The starting design was a 124-residue nanobody (VHH) modelled against a largely helical face of an Hpt domain protein from Comamonadaceae, with all three CDRs and part of the framework touching the target. Every structure and effect on binding described here was predicted, and is at best a plausible estimate rather than a measurement.

Target sequence: MSQTPQPIYLSIERAMEFIGDANGVLSLLKTLQQTLSDDLPRLQELLDKGEVYAANRILHQLKGFTPVFCVDSLVELVVQVEGMSKHAEASELRTAYAQLSPQLEALRQEVLDHLSRHSAA

Starting nanobody: EVQVVESGGGLVQPGGSLRLSCAASGFSLSDNDVFMAWYRQAPGNQHERVAIIIFRGFAFYRDSVKGRFTISRDNAKNTGYLQMNSLKSEDTAVYYCATGYLRELRRGIGSGYWGQGTQVTVSS

Structure prediction before any mutation:
Amino acid sequence: MSQTPQPIYLSIERAMEFIGDANGVLSLLKTLQQTLSDDLPRLQELLDKGEVYAANRILHQLKGFTPVFCVDSLVELVVQVEGMSKHAEASELRTAYAQLSPQLEALRQEVLDHLSRHSAA
Amino acid sequence: EVQVVESGGGLVQPGGSLRLSCAASGFSLSDNDVFMAWYRQAPGNQHERVAIIIFRGFAFYRDSVKGRFTISRDNAKNTGYLQMNSLKSEDTAVYYCATGYLRELRRGIGSGYWGQGTQVTVSS
Repeated sequence: MSQTPQPIYLSIERAMEFIGDANGVLSLLKTLQQTLSDDLPRLQELLDKGEVYAANRILHQLKGFTPVFCVDSLVELVVQVEGMSKHAEASELRTAYAQLSPQLEALRQEVLDHLSRHSAA
Repeated sequence: EVQVVESGGGLVQPGGSLRLSCAASGFSLSDNDVFMAWYRQAPGNQHERVAIIIFRGFAFYRDSVKGRFTISRDNAKNTGYLQMNSLKSEDTAVYYCATGYLRELRRGIGSGYWGQGTQVTVSS
């Protein structure tokens, strides 16, 4: 017997406590899925080009979503990197983002997996 | 110093409408990781969350008020609102505005900054 692995970064329990209704959780989670799919490749591209202000705007959006859906460690790291992006040079920000990026990619996959199990159409 | 001040309560007949305001100072409602919420407490009951609004205008409502109440905020005025339509006697309560950081809103009552409340009375 095999079960779906428990998510490391996504917490549906927290989202339910915050939102209070399963349909609301799924609706906002669909928005998060789209945001991660659009913005993670773009964030990496912007950092590669040295576009720190534009990168900050994406990190700012992620700072809004992550407290609703994510474990504390990821929330705190997003806050830290977003705060850093307000004044850091591109190379420093890229280094900090390298620690965050794998967790956001894992989150993106966990969100996709959850939505696939709940027939989000 | 952070202050949260509610206004707009009053006496109204069933079916009527009221608009509550929540003025915040010392604290920006426009930050992307900030919530604003309305709670209410009727005599003898615990506080219950009626509505909450977060970044990008996402809003969530208690089932008993869905379709009748609308939460909003005006970031330029640093003010939140609760538009209350089709009021019922069961909506009679003291209404409180609460605001704070999303990452700290995990324990319900007692998180964030709260106003003193505004009385809403719906009497037939």

Numbering is sequential along each chain and follows no antibody scheme. CDR1 lay against target H60 and K63, CDR2 spread from target F18 and L28 to F65, and CDR3 reached target R14, F18 and P67. In the framework, R49 hydrogen-bonded to the backbone of target F18, and K66 formed a salt bridge with target D21. Each variant was made from, and compared with, the best design so far, called the parent sequence.

The first design combined D33R in CDR1, where aspartate touched target K63, with I52F in CDR2, where isoleucine touched target F18. It scored far below the parent sequence. The binder could not be placed reliably, so no contacts explain the result.

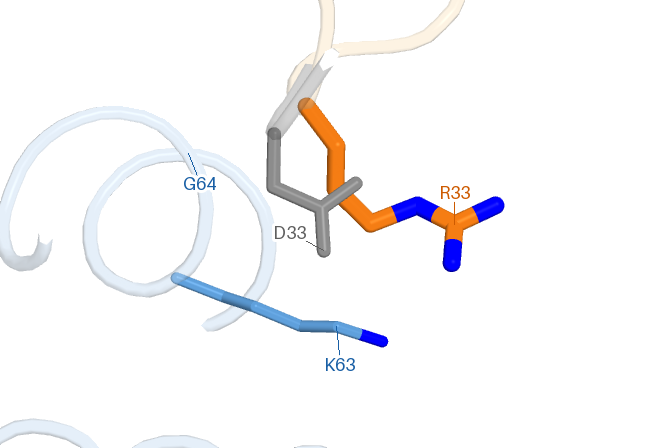
D33R near target K63 and G64, with the old side chain in gray, the new one in orange and target residues in blue. Each close-up shows one of several predicted models, with close polar atoms joined by dashes; some don't hold up in repeat predictions, and the text doesn't count them.

F58I and R106K changed a CDR2 ring resting on target L28 and a CDR3 arginine lying against the like-charged target R14. The modelled interface deteriorated sharply. Both new residues kept those partners, and binder D63 came near target D21, another acid. Because lysine preserved the charge, loss of the ring was the likelier cause, though it was not isolated.

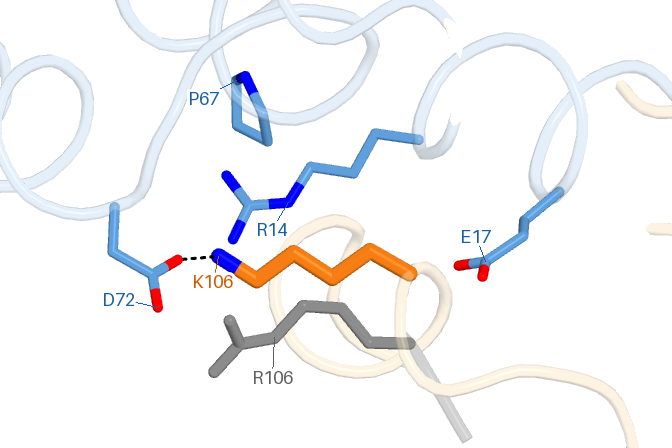
R106K with target R14, E17, P67 and D72.

S28D altered a CDR1 serine with no persistent target contact, and L105Y a CDR3 leucine touching target F18. The pair was predicted to be beneficial, and both were carried forward. Binder D28 still had no regular partner, while Y105 stayed against F18. Contact between aromatic rings may have helped, but an effect of S28D could not be excluded.

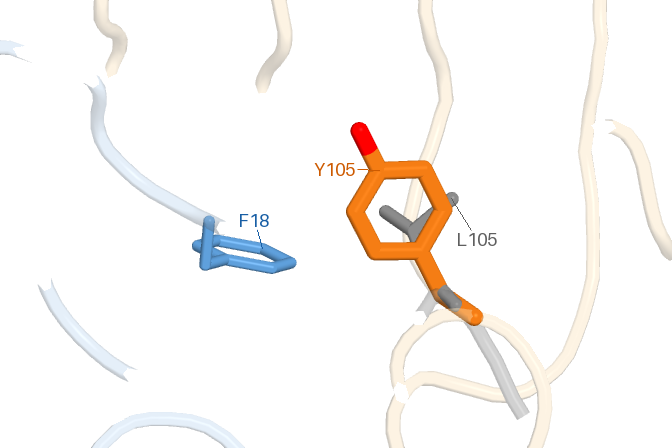
L105Y beside target F18.

E104Y replaced a CDR3 glutamate that made no lasting contact with the target. This design was predicted to bind more tightly and became the parent sequence. The tyrosine made no lasting contact either, but its neighbor R103 now reached target V79. The benefit was presumably indirect, through loop shape or the removal of a negative charge.

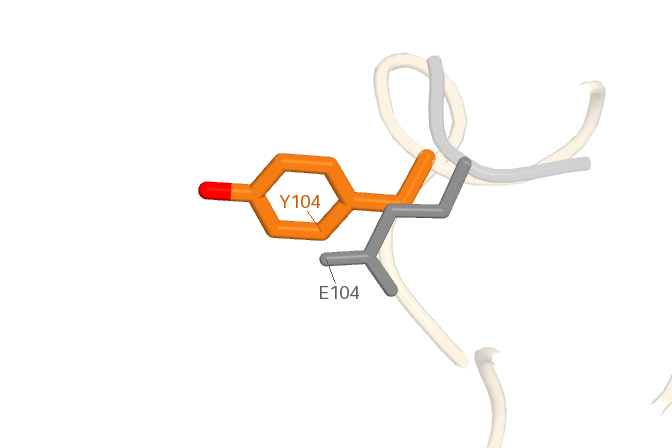
E104Y, with no target residue close enough to be drawn.

In CDR3, L102K replaced a leucine lying against target F18 and P67. The substitution was computed to be strongly unfavorable. Lysine kept both partners and hydrogen-bonded to the backbone of target G64, but binder K66 lost its salt bridge, and binder F60 and R103 parted from target F18 and V79, respectively. The hydrogen bond probably could not repay the cost of placing a charge in nonpolar surroundings.

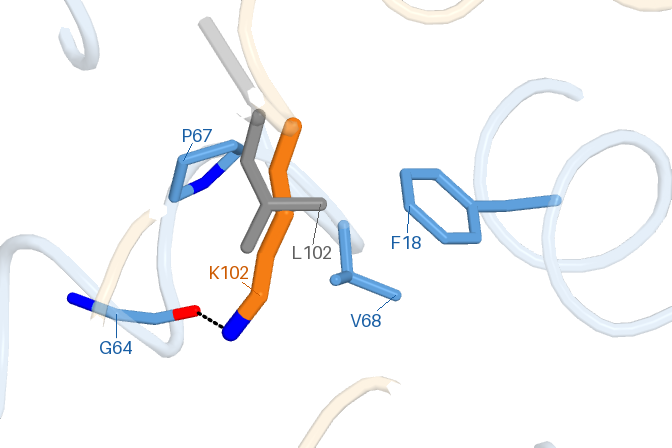
L102K among target F18, G64, P67 and V68.

R56L exchanged a CDR2 arginine that only grazed target T31, T35, Q61 and F65. It was predicted to be neutral and was not retained. Leucine still brushed T31, Q61 and F65, with some rearrangement elsewhere. So lightly engaged an arginine apparently contributed little through its charge.

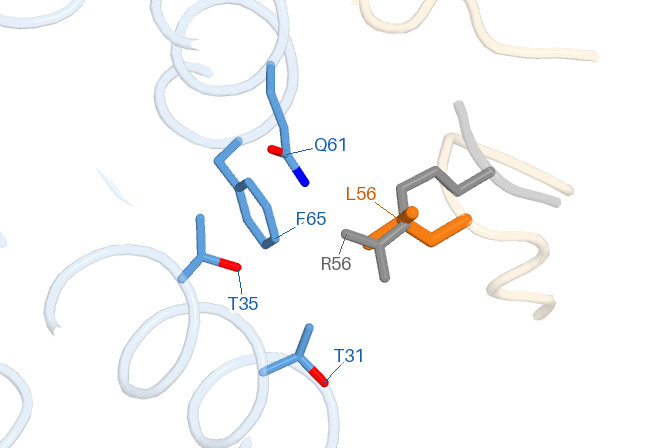
R56L with target T31, T35, Q61 and F65.

F58W enlarged the CDR2 ring, which by then touched target L28 and F65. The design scored far below its parent. Tryptophan kept these contacts and added target T31, yet the salt bridge from binder K66 to target D21 disappeared. The bulkier ring may have shifted the binder, and aromatic character alone was evidently insufficient.

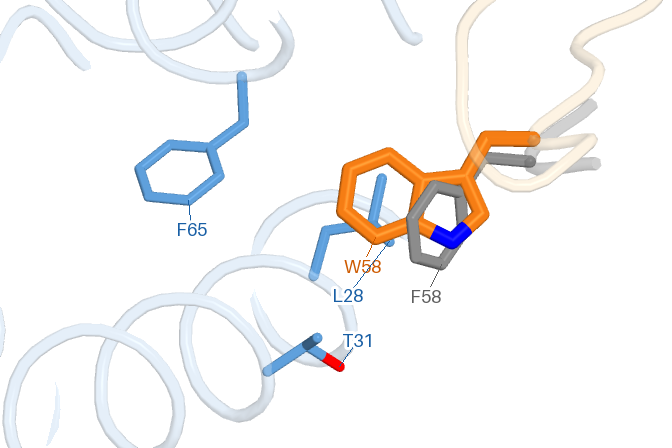
F58W with target L28, T31 and F65.

N32D changed a CDR1 asparagine hydrogen-bonded to target H60, while R106V removed an arginine that lay against target R14 and formed a salt bridge with target E17. This design was predicted to bind more weakly. Binder D32 touched H60 without the hydrogen bonds, and V106 met target R14, F18 and P67. The lost polar interactions may have outweighed the gains, which included a hydrogen bond from binder D31 to H60, but neither substitution was tested alone.

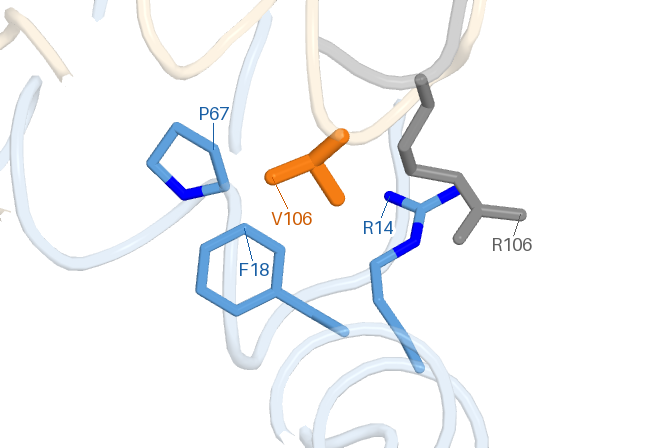
R106V with target R14, F18 and P67, the old binder superimposed on the new pose.

F60L and R103M replaced a CDR2 ring spanning target F18, I19 and L28 and a CDR3 arginine touching target V79. Together they were predicted to be strongly deleterious. Leucine reached only I19, methionine lay against target P67, and binder K66 lost its salt bridge. Poorer coverage of the nonpolar patch was one plausible cause.

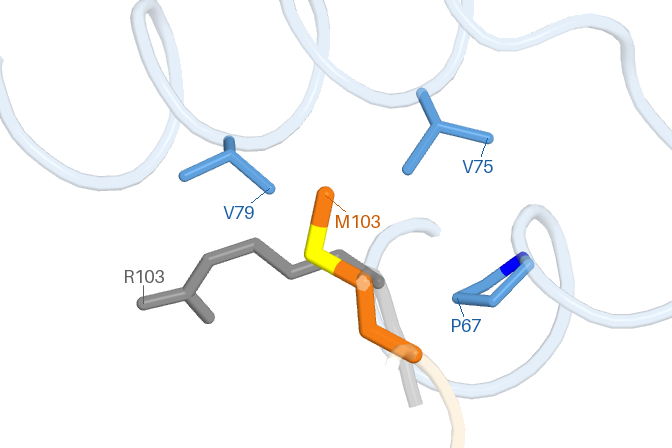
R103M with target P67, V75 and V79.

L102I and R106N revisited the CDR3 leucine on target F18 and P67 and the arginine beside target R14 and E17. The modelled interface improved, and both substitutions entered the parent sequence. Isoleucine kept its predecessor's partners and added target V68, whereas asparagine merely skimmed E17. Binder F35 also met target F18, and binder R49 gained a hydrogen bond to the backbone of target I19. A closer nonpolar fit, relief of repulsion from R14, or both may have outweighed the lost salt bridge to E17.

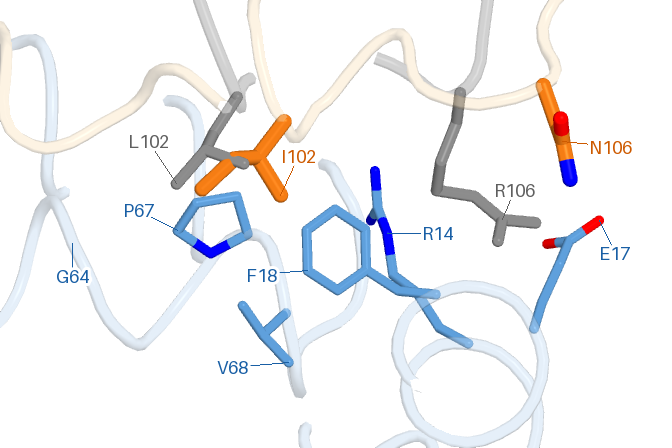
L102I and R106N with target R14, E17, F18, G64, P67 and V68.

F58V and Y105N removed two binder rings, the former touching target L28, T31 and F65, the latter target F18. Predicted binding was much weaker. Valine hardly reached L28, asparagine hardly reached F18, and binder F35 also lost contact with F18. The smaller side chains probably left hydrophobic surface uncovered, although their shares of the loss could not be separated.

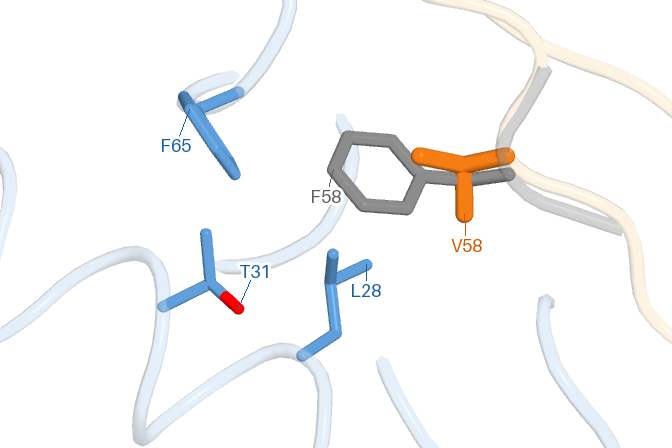
F58V with target L28, T31 and F65.

F58D changed the same CDR2 ring, together with I102Y at the isoleucine touching target F18, P67 and V68. The combination was computed to be highly unfavorable. Aspartate made only glancing contact with target L28, and tyrosine kept F18 and P67 but not V68. A new salt bridge between binder D33 and target K63 apparently could not offset the lost nonpolar contact.

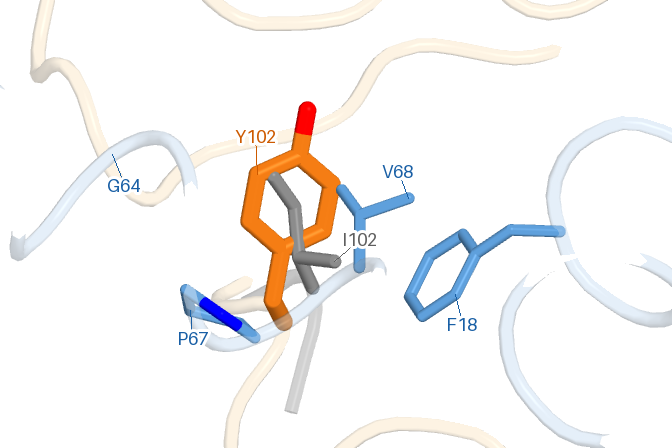
I102Y among target F18, G64, P67 and V68.

Another design placed F58I and I102D at these two binder positions, both of which had faced mainly nonpolar partners. It scored far below the parent sequence. Isoleucine scarcely touched target L28. Aspartate stayed against target F18 and P67 and gained a backbone hydrogen bond with target R14. The missing ring and the cost of stripping water from a carboxylate could each have contributed.

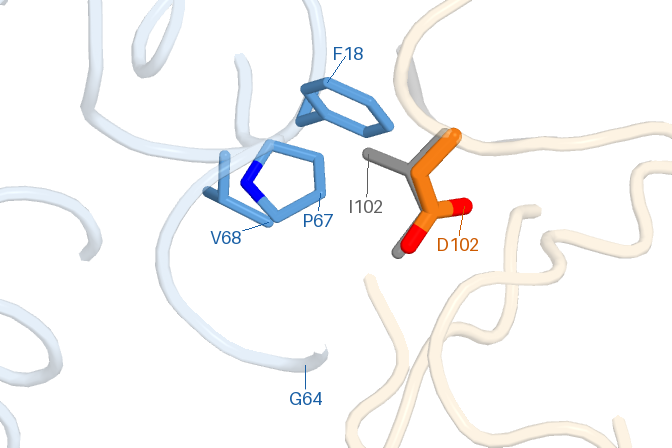
I102D among target F18, G64, P67 and V68.

Within CDR2, I52W enlarged a residue touching target F18, while F60I shrank one touching target I19, G24 and L28. The modelled interface deteriorated markedly. Tryptophan contacted F18 and I19 and hydrogen-bonded to the F18 backbone, but isoleucine retained only I19. The added bulk either failed to replace the lost ring or was itself disruptive.

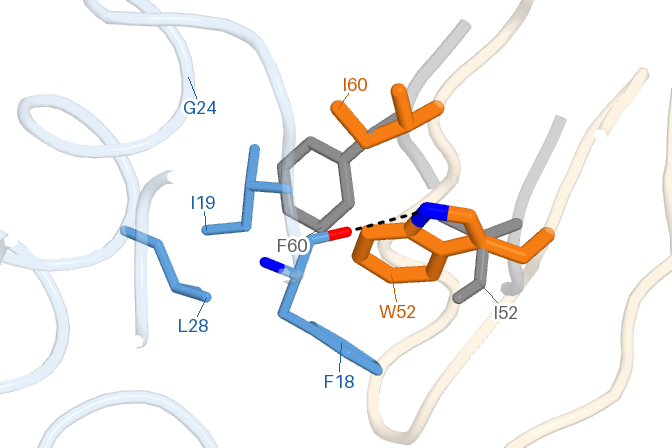
F60I and I52W with target F18, I19, G24 and L28.

F60E, on its own, put an acid in place of the ring covering target I19, G24 and L28. It was predicted to be severely deleterious. Glutamate kept only I19 and lay near the negative target D21, while binder F58 lost target T31 and F65. Repulsion probably compounded the loss of packing, and the ring at position 60 may also have helped to seat F58.

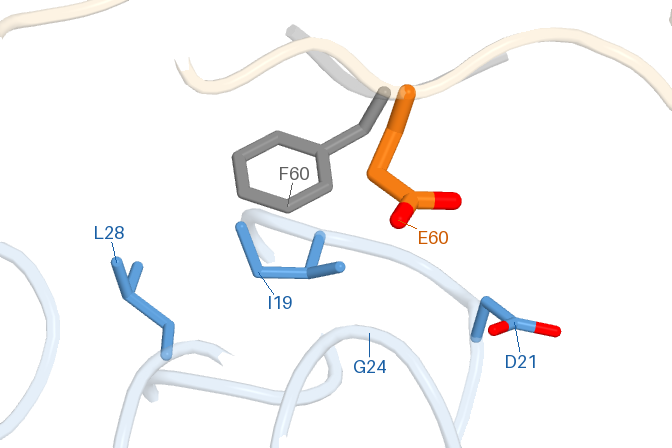
F60E with target I19, D21, G24 and L28.

N32P replaced the CDR1 asparagine that hydrogen-bonded to both the backbone and side chain of target H60. The design scored level with its parent and was not carried forward. Proline lay against target H60 and K63, and binder D31 gained a salt bridge to K63, which may have balanced the lost hydrogen bonds.

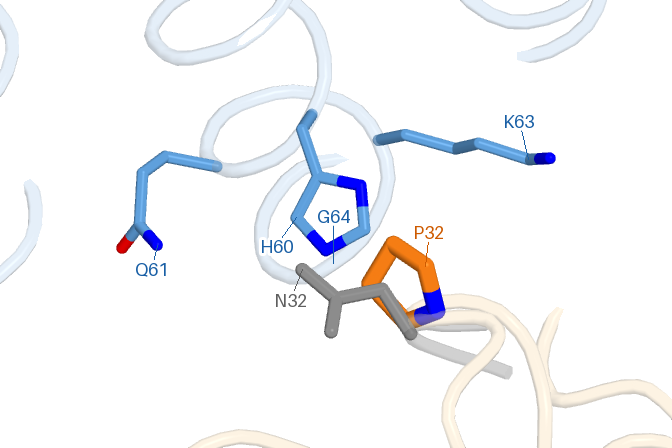
N32P with target H60, Q61, K63 and G64.

N32Q lengthened that same partner of target H60, and F60L replaced the ring over target I19, G24 and L28. This design was predicted to bind far more weakly. Glutamine touched target H60 and Q61 without hydrogen bonds, leucine reached only I19, and binder F35, F58 and I102 lost nonpolar contacts. The result resembled every other replacement of F60, though N32Q may have contributed.

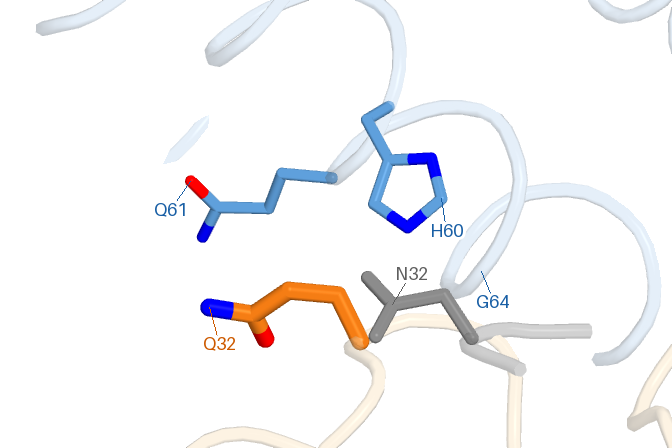
N32Q with target H60, Q61 and G64.

The best design overall carried S28D, L102I, E104Y, L105Y and R106N. It scored far above the starting design, and its interface was predicted with confidence.

Its sequence was: EVQVVESGGGLVQPGGSLRLSCAASGFDLSDNDVFMAWYRQAPGNQHERVAIIIFRGFAFYRDSVKGRFTISRDNAKNTGYLQMNSLKSEDTAVYYCATGYIRYYNRGIGSGYWGQGTQVTVSS

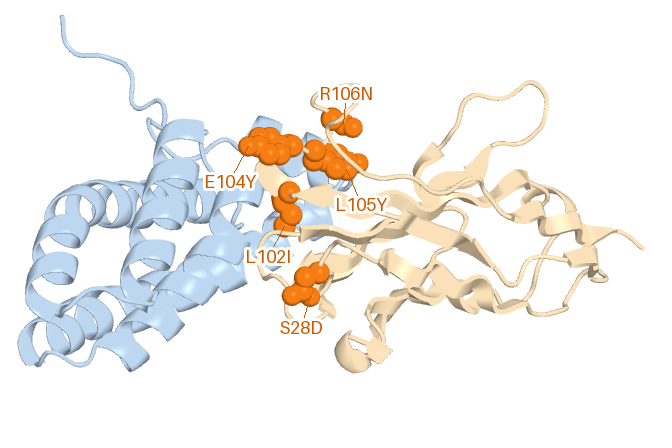
The final complex, with the target in pale blue, the binder in pale orange and side chains that differ from the start as orange spheres.

The predictions favored a binder that covered the target's nonpolar surface with closely fitting side chains. Target F18 was the hub, surrounded by binder F35, I52, I54, I102 and Y105, with its backbone held by binder R49. In CDR2, phenylalanine was preferred at position 58, over target L28, T31 and F65, and at 60, over target I19, G24 and L28. Every design that replaced either ring scored far lower, although only F58W and F60E were tested alone.

In CDR3, the predictions favored isoleucine at 102 together with asparagine at 106, tyrosine at 105 (introduced with S28D), and tyrosine at 104 despite its lack of a steady partner. Binder positions 32 and 56 were more forgiving, accepting proline and leucine, respectively. The changes to avoid, on this computed evidence, were a charge at 60 or 102, a smaller side chain at 58 or 60, and a larger ring at 58. New hydrogen bonds and salt bridges did not rescue designs that disturbed these nonpolar positions.